# Fitting a nanobody to a helical face of RusA

The site on endodeoxyribonuclease RusA poses a problem of mixed chemistry. One helix displays methionine, isoleucine and tyrosine side chains among aspartate, serine, arginine and glutamine, with loops lying alongside. A binder has to cover the nonpolar surface while leaving the polar groups access to water or a partner.

Target sequence: MSTYTAVVLGDPVAQGRPRFSRQGGFVKAYDPAKSRDYKSYVRMIAAQHAPVTPVEGAIEFSLRIYRAIPKGMPKYKREAAKEGRLRPVTKPDVSNVLKGVEDALKGVWYKDDSQIVGYGVLGKWYDERPRIEIMMRELE

Starting nanobody sequence: QLQLVESGGGLVQAGGSLRLSCTASGSTIVMGWFRQGPGKEREFVAVIDGGSGTTYYVDSVKGRFTISRDNAKNTLYLQMNSLKSEDTAVYYCAALRKESGYYLYWGKGTRVTVSS

In silico complex, binder last:
């Protein structure tokens, strides 16, 4: 059983998905530029820790998102955030960050998303050092 | 396989500027700069996507460093302005190339020393 990990420093950026909404009859799409920038960064960092060839078997995937503690937060909330008792309830969504990370790791750590047979930890917290922590575990 | 050759390192006074170059022997999809300071682990500096040209920087260099790429010459650049002593490091070019998978290639590095 092999475990692969990567720490990607900086504010996490969710993958933008095309969305269409009606606003006076117009259709809007999300700007994917920030998502592409972050995906390239994640891919470059993850490649440093990649297996020699992308794994082909069943994998378990985990993602821990650490958001910066807002500067204007009152001291009692800041302490709660540091201890994990107060957690972020703002964008980005865990699921959108996860999708971007999976896209970034395809072909680098593993061949196809179908190999992900389960998830370990998926969550977001506050921390003094914003980052994401990615873990892939080969099963069996 | 893919060769990456850096140049442009040297000794510079704090507040000064340097421009690093890295020439790739073939096509790449993503290129970037990493650095390793004395007694430190190698750390990310900046990355540029080969197709879209979009960029990402570590916070400590934002506004001071500019990554760019000349696709016609297969050459990556790092313009480093307002240099600080903590920027002293060996700077490595890195590139991802898509073959049967994504493979990461490294240059030999170029030394940058920032004196006070």
């Amino acid at each position: 059983m092999s475990t692969y990990t990567a720490v990607v420093l900086g504010d996490p950026v969710a993958q933008g998905r095309p969305r269409f909404s009606r606003q006076g009859g117009f259709v809007k799409a999300y700007d994917p530029a920030k998502s592409r920038d972050y995906k390239s960064y994640v891919r470059m960092i993850a490649a440093q820790h990649a297996p020699v060839t992308p794994v082909e078997g069943a994998i378990e995937f985990s993602l821990r998102i650490y958001r910066a503690i807002p500067k204007g937060m009152p001291k009692y909330k800041r302490e709660a955030a540091k201890e994990g008792r107060l957690r972020p309830v703002t964008k980005p969504d865990v699921s959108n960050v996860l999708k971007g990370v999976e896209d970034a790791l395809k072909g680098v750590w593993y061949k196809d998303d179908s190999q992900i047979v389960g998830y370990g930890v998926l969550g977001k917290w506050y921390d003094e050092r914003p980052r994401i922590e990615i873990m892939m575990r080969e099963l069996e | 396989q893919l060769q990456l050759v850096e140049s442009g390192g040297g000794l510079v006074q704090a507040g000064g500027s340097l421009r690093l170059s890295c020439t790739a022997s073939g096509s790449t999809i993503v290129m970037g700069w990493f650095r390793q300071g004395p007694g430190k682990e190698r750390e990310f500096v900046a990355v540029i996507d080969g197709g879209s040209g979009t960029t990402y920087y570590v916070d400590s260099v934002k506004g001071r460093f500019t990554i760019s790429r000349d696709n016609a010459k297969n050459t990556l650049y790092l313009q480093m302005n307002s240099l600080k002593s903590e920027d002293t490091a060996v700077y490595y070019c890195a590139a991802l190339r898509k073959e049967s998978g994504y493979y990461l290639y490294w240059g030999k590095g170029t030394r940058v020393t920032v004196s006070s």

All structures and binding outcomes here are computer predictions, not measurements. Residues are numbered sequentially along each chain, not by an antibody scheme. Each round is compared with the parent sequence, the best design up to that point.

## Round 1: Ala94 to Phe and Leu96 to Gln

Mutating Ala94 to Phe and Leu96 to Gln makes predicted affinity fall sharply, and neither is kept. Both sit at the start of the binder's CDR3 loop, where Ala94 grazes target Met44 and Leu96 rests against target Arg43 and Met44. The variant cannot be placed reliably. Crowding by the ring and loss of a nonpolar contact are both plausible causes.

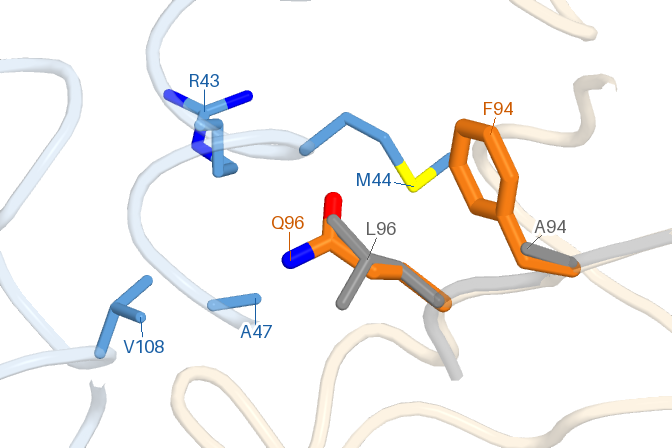
Ala94 to Phe and Leu96 to Gln are laid onto the parent's pose, with old side chains gray, new ones orange, and target Arg43, Met44, Ala47 and Val108 blue. Throughout, dashed lines are the polar contacts of just the one model drawn; the text goes by what most predictions agree on, which may be fewer bonds.

## Round 2: Tyr102 to Pro

Tyr102 to Pro gives a poorer predicted binder, so the tyrosine stays. This CDR3 residue lies against target Gly107 and Val108 and forms a main-chain hydrogen bond with Gly107. No dependable complex emerges for the variant, but proline lacks both the aromatic ring and a backbone NH, and either loss could matter.

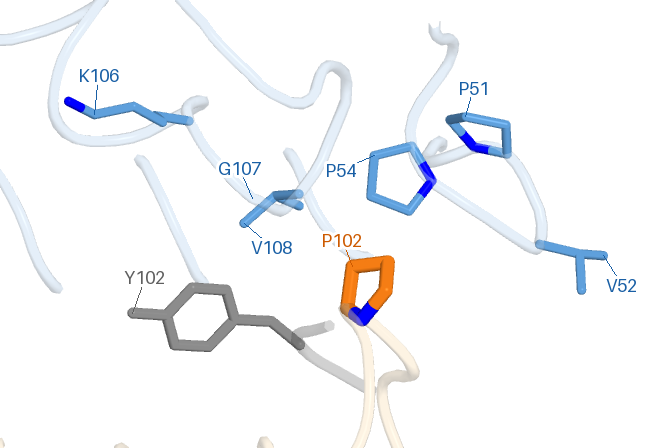
Tyr102 to Pro is shown with target Pro54, Gly107 and Val108.

## Round 3: Gly32 to Glu and Leu104 to Asn

Together, Gly32 to Glu and Leu104 to Asn are expected to hurt badly, and the parent sequence stands. Binder Gly32, just past CDR1, sits at the edge of target Met44, while Leu104 in CDR3 covers target Ala47 and Gln48. The variant's placement is uncertain. Both mutations bring polar groups toward largely nonpolar surface, and their effects cannot be separated.

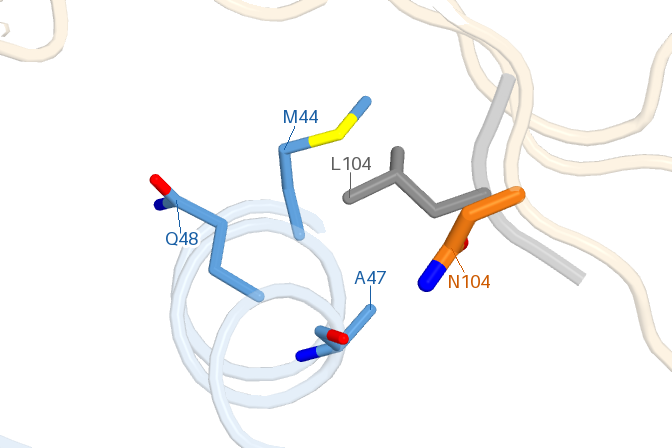
Leu104 to Asn is laid onto the parent's pose beside target Met44, Ala47 and Gln48.

## Round 4: Val30 to Ser and Tyr56 to Val

With Val30 to Ser and Tyr56 to Val, predicted affinity drops steeply, and the pair is set aside. Val30 in CDR1 contacts target Ser40 and Met44, and Tyr56, beside CDR2, meets target Tyr38 and Tyr41. Both replacements are smaller and probably cover less of the helix, though there is no trustworthy structure to confirm this.

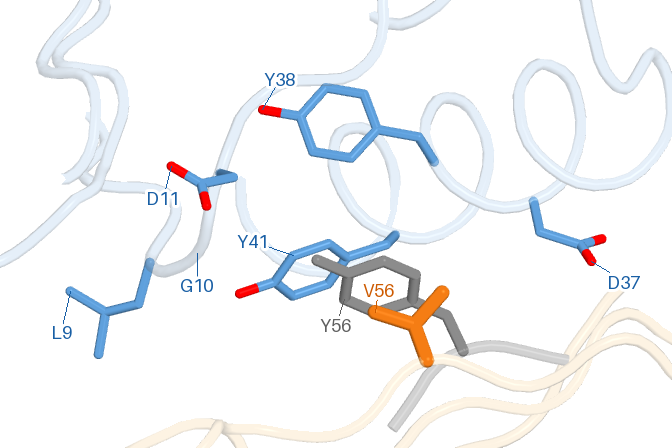
Tyr56 to Val appears with target Asp37, Tyr38 and Tyr41.

## Round 5: Val30 to Ile

Val30 to Ile raises predicted affinity and enters the parent sequence. Isoleucine keeps the contacts with target Ser40 and Met44 and also reaches Arg43. Elsewhere, the backbone of binder Thr55 gains a hydrogen bond to target Asp37. The extra carbon probably fills space against the helix while preserving valine's branched, nonpolar character.

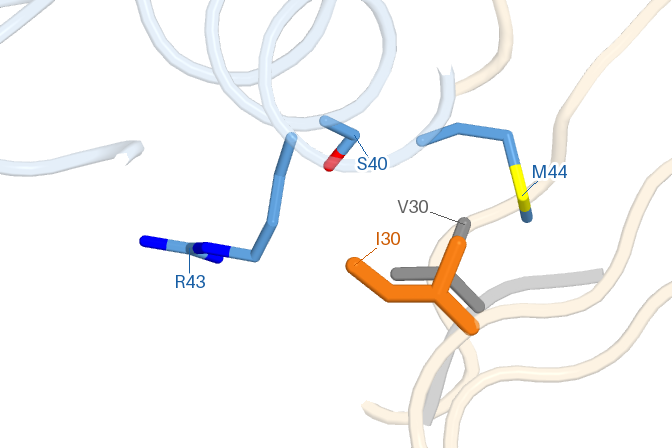
Val30 to Ile is shown against target Ser40, Arg43 and Met44.

## Round 6: Gly101 to Ile

Gly101 to Ile leaves predicted affinity about where it was and is not adopted. The CDR3 glycine brushes target Pro54 and Gly107, whereas isoleucine settles onto Pro54. The added packing may be offset by the loss of glycine's backbone freedom.

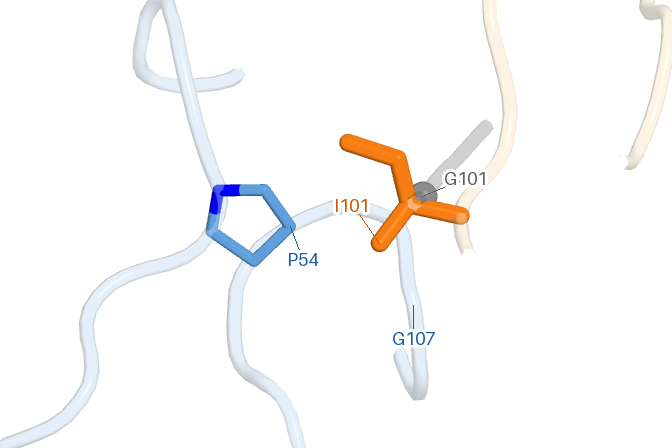
Gly101 to Ile is drawn beside target Pro54 and Gly107.

## Round 7: Leu96 to Gln

On its own, Leu96 to Gln makes a far poorer predicted binder, and leucine is retained. In the parent it lies across target Arg43, Met44 and Ala47, while the variant finds no convincing position. An amide is probably ill suited to this patch of aliphatic surface. The mutation could account for the loss in round 1, although that does not show Phe94 to be harmless.

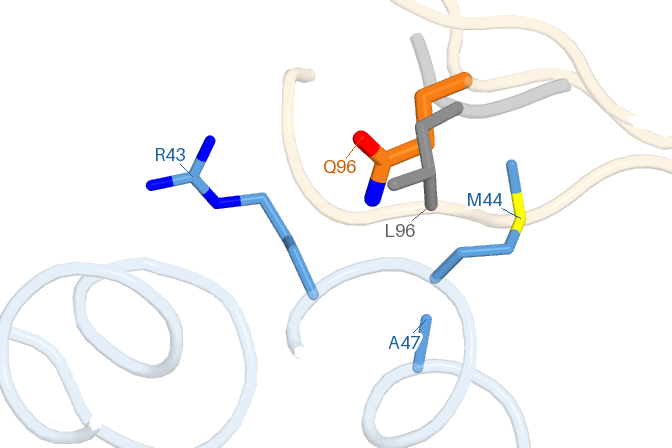
Leu96 to Gln is overlaid on the parent's pose with target Arg43, Met44 and Ala47.

## Round 8: Ser100 to Asn and Tyr103 to Lys

Combining Ser100 to Asn with Tyr103 to Lys is expected to help, and both CDR3 mutations carry forward. Ser100 has no consistent partner, while asparagine lightly touches target Thr53, Pro54 and Lys111. Tyr103 skims target Val52, Thr53 and Pro54, while lysine makes no lasting contact. These marginal changes do not explain the gain, and neither mutation can take the credit alone.

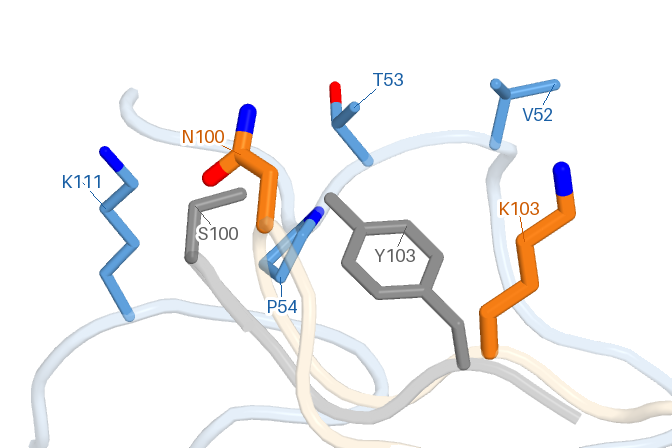
Ser100 to Asn and Tyr103 to Lys are shown with target Val52, Thr53, Pro54 and Lys111.

## Round 9: Ile30 to Lys and Tyr56 to Met

Ile30 to Lys with Tyr56 to Met lowers predicted affinity greatly, leaving the parent sequence unchanged. Ile30 contacts target Arg43 and Met44. Lysine instead lies along Ser40, Tyr41 and Met44 and hydrogen bonds to Ser40. Tyr56 spans target Asp37, Tyr38 and Tyr41, of which methionine keeps only Tyr41. The missing ring may be responsible, as may a positive charge near target Arg43.

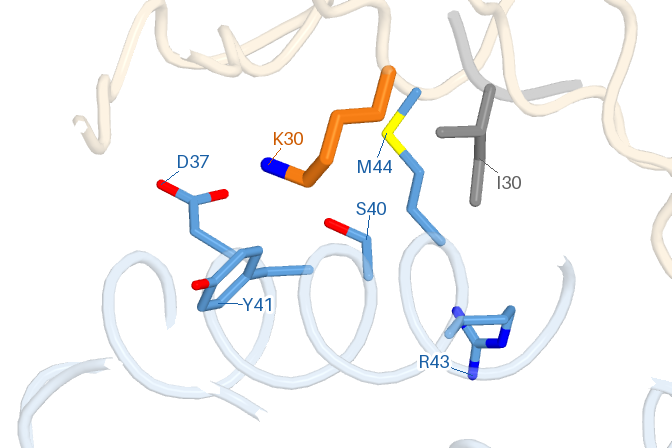
Ile30 to Lys appears with target Ser40, Tyr41, Arg43 and Met44.

## Round 10: Tyr102 to His

Tyr102 to His is expected to hurt severely and is dropped. Tyrosine presses against target Arg43, Gly107 and Val108 and holds the main-chain bond to Gly107. Histidine retains Val108 but otherwise turns to target Pro54 and a hydrogen bond with the Val52 backbone. Binder Leu96 also loses target Met44. The new bond apparently cannot replace the arrangement that the larger ring supports.

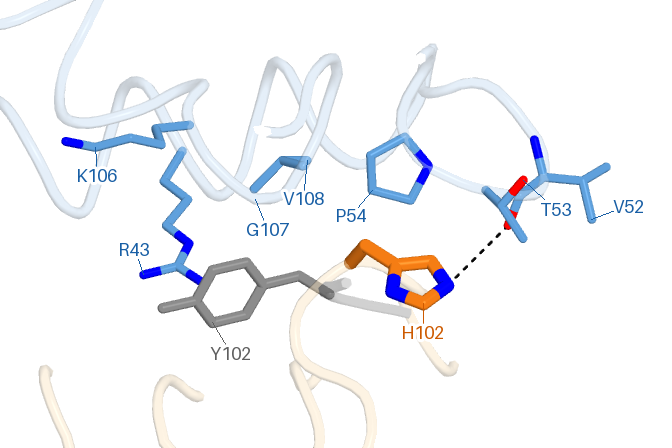
Tyr102 to His is shown among target Arg43, Val52, Pro54, Gly107 and Val108.

## Round 11: Tyr56 to Ile

After Tyr56 to Ile, predicted affinity falls, so tyrosine remains. Isoleucine touches target Tyr41 but not Asp37 or Tyr38, suggesting that a branched chain cannot cover what the flat ring does. Among other shifts, binder Ser52 gains a hydrogen bond to target Asp37, while binder Asp49 comes close to that same negative charge and may be repelled.

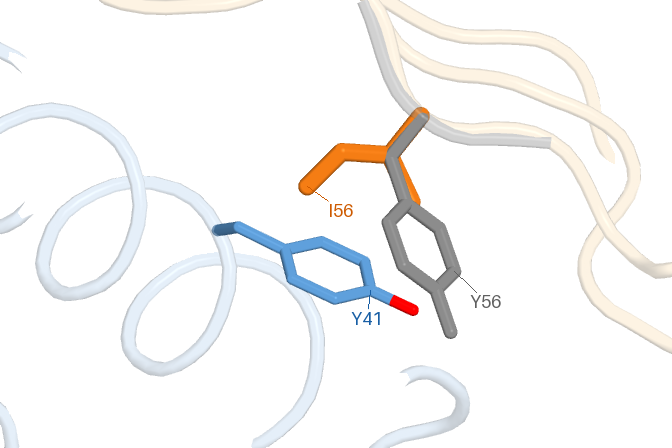
Tyr56 to Ile is shown at target Tyr41, with the parent laid onto the variant's pose.

## Round 12: Gly101 to Gln

Gly101 to Gln yields a poorer predicted binder and is not kept. Glutamine rests on target Thr53 and Pro54, replacing glycine's faint contacts with Pro54 and Gly107, so the contacts alone do not explain the loss. Since isoleucine is neutral here in an earlier parent, the cost may lie in confining a flexible polar side chain more than in size.

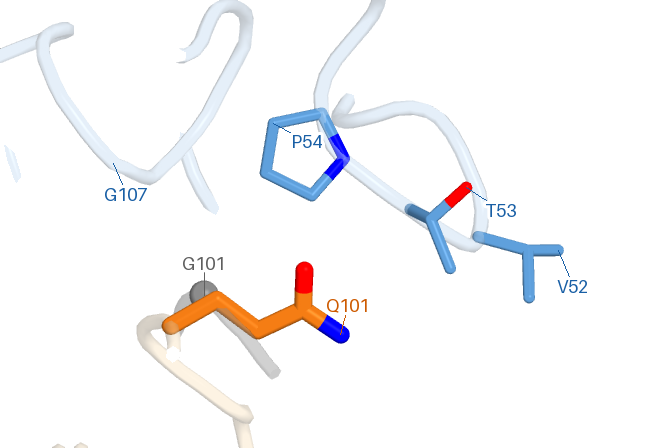
Gly101 to Gln is drawn with target Val52, Thr53, Pro54 and Gly107.

## Round 13: Asn100 to Asp and Tyr102 to Pro

Asn100 to Asp plus Tyr102 to Pro sends predicted affinity far down, and both are discarded. Aspartate gives up asparagine's light contacts. Proline meets target Thr53, Pro54 and Val108 but loses Arg43 and the bond to Gly107, and binder Leu96 again parts from target Met44. Rounds 2 and 10 make position 102 the likelier cause, though the new charge may contribute.

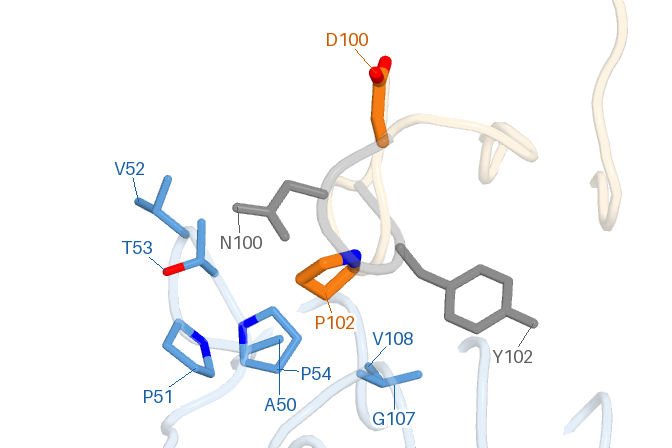
Asn100 to Asp and Tyr102 to Pro appear with target Thr53, Pro54, Gly107 and Val108.

## Round 14: Ile30 to Gln and Gly101 to Val

Pairing Ile30 to Gln with Gly101 to Val is expected to hurt, and the parent sequence holds. Glutamine hydrogen bonds to the side chain and backbone of target Ser40 and keeps Met44, but leaves Arg43. Valine leans on target Pro54, and binder Tyr56 loses target Asp37 and Tyr38. The new bonds may not repay the cost of taking an amide out of water, but valine's share is unknown.

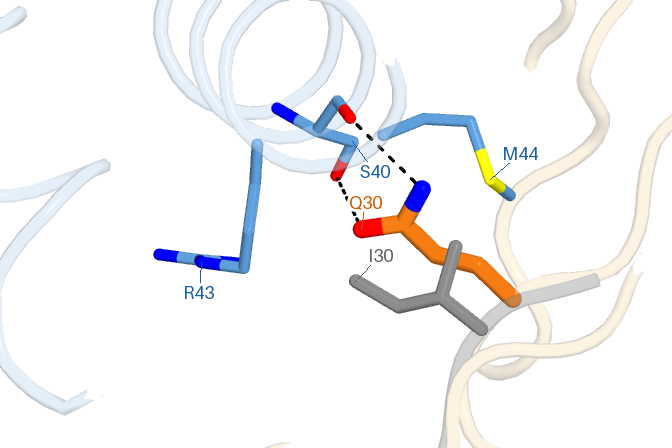
Ile30 to Gln is shown beside target Ser40, Arg43 and Met44.

## Round 15: Tyr56 to Met

Tyr56 to Met alone produces a much poorer predicted binder and is rejected. As in round 9, methionine holds target Tyr41 without Asp37 or Tyr38. Binder Val47 also loses target Ser40, and binder Leu96 loses target Ala47. With isoleucine also unfavorable, hydrophobicity seems insufficient here. This mutation could explain round 9 by itself, leaving the effect of Lys30 unresolved.

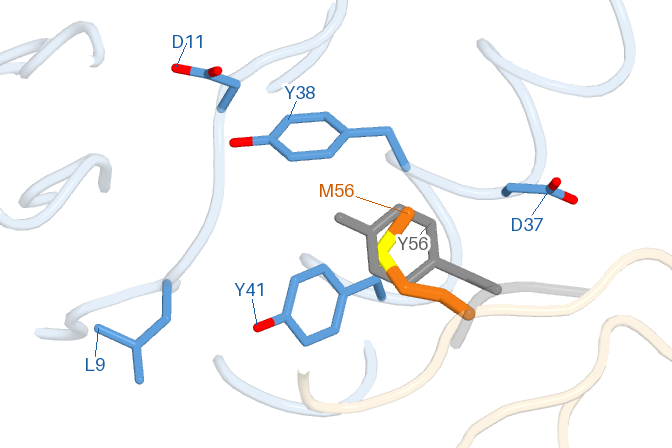
Tyr56 to Met is drawn with target Leu9, Asp37, Tyr38 and Tyr41.

## Round 16: Asp49 to Val and Gly50 to Thr

Asp49 to Val and Gly50 to Thr, both in CDR2, give a better predicted binder, which becomes the parent sequence. Asp49 only grazes target Ser40, whereas valine sits against target Asp37. Position 50 has no stable contact before or after. Binder Ser52 gains a hydrogen bond to Asp37 as Tyr56 loses its contact there, and packing shifts along the helix. Removing a negative charge near Asp37 is a plausible benefit, but threonine could also help by shaping the loop.

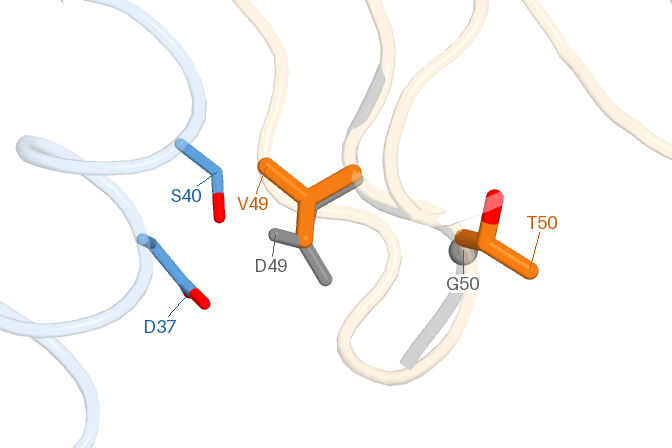
Asp49 to Val and Gly50 to Thr are shown with target Asp37 and Ser40, the parent laid onto the variant's pose.

## Round 17: Gly32 to Ile

Gly32 to Ile causes a large fall in predicted affinity, and glycine stays. The parent's glycine just reaches target Met44, and the variant has no reliable placement. A nonpolar replacement fares badly, as does the glutamate-containing pair in round 3, which suggests that the binder must leave room here for the methionine.

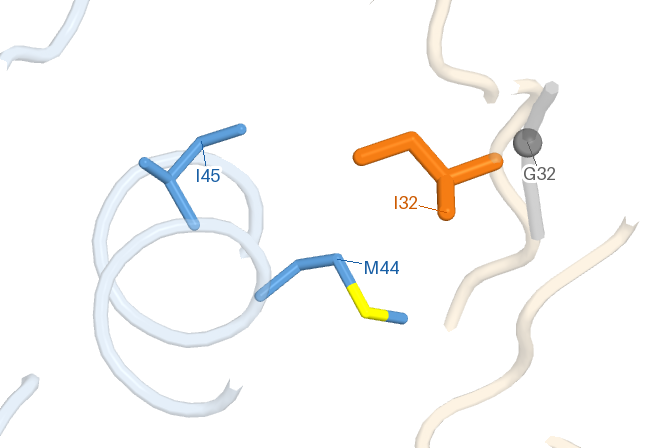
Gly32 to Ile appears beside target Met44 and Ile45.

## Round 18: Val47 to Ala and Ala94 to Val

Val47 to Ala with Ala94 to Val makes little difference to predicted affinity, so the parent sequence is retained. Binder Val47, in the framework, contacts target Tyr41 and Met44, and alanine keeps only Met44. Val94 loses alanine's faint touch on that methionine, which gains binder Phe44 and loses Leu104 as neighbors. Both mutations may be tolerated, or their effects may cancel.

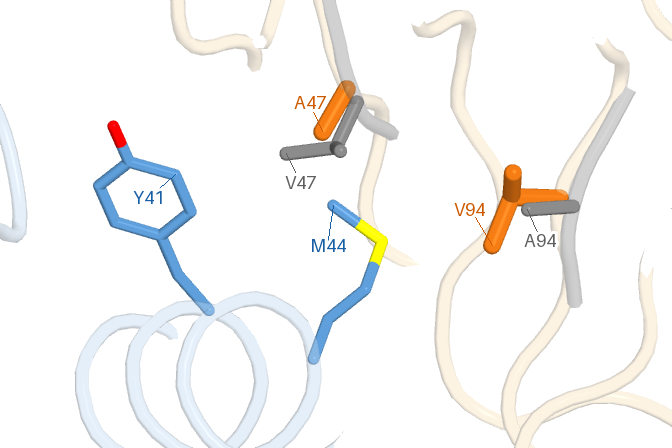
Val47 to Ala and Ala94 to Val are drawn with target Tyr41 and Met44.

## The design and its interface

The best design overall comes from round 16 and is a far better predicted binder than the start. It carries Val30 to Ile, Asp49 to Val, Gly50 to Thr, Ser100 to Asn and Tyr103 to Lys.

Final sequence: QLQLVESGGGLVQAGGSLRLSCTASGSTIIMGWFRQGPGKEREFVAVIVTGSGTTYYVDSVKGRFTISRDNAKNTLYLQMNSLKSEDTAVYYCAALRKENGYKLYWGKGTRVTVSS

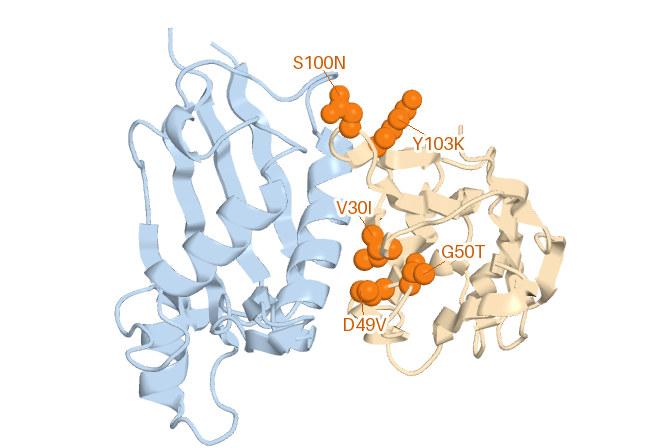
The whole final complex is shown with the target pale blue, the binder pale orange and the side chains that differ from the start as orange spheres.

The confidently modelled interface centers on target Met44, surrounded by binder Ile30, Phe34, Val47, Leu96 and Leu104. Binder Phe44 extends this surface over target Tyr41 and Ile45, and binder Trp106 meets target Gln48. The predictions favor keeping this center nonpolar, with isoleucine at binder position 30, leucine at 96 and glycine at 32.

On either side, they favor tyrosine. Binder Tyr56 lies against target Tyr41 and hydrogen bonds to the Tyr38 backbone. Binder Tyr102 covers target Arg43, Gly107 and Val108, with a hydrogen bond to Arg43 and a main-chain bond to Gly107. Near target Asp37, they favor an uncharged CDR2, with Val49 providing packing and Ser52 and Thr54 providing hydrogen bonds. The binder's Val49 and Thr50 are supported only as a pair, as are Asn100 and Lys103.

The predictions argue against bulk at binder position 32, a polar side chain at 96, aliphatic replacements at 56, and histidine or proline at 102. They show no benefit from a larger residue at 101, and they favor preserving the nonpolar center and both tyrosines over trading them for new hydrogen bonds.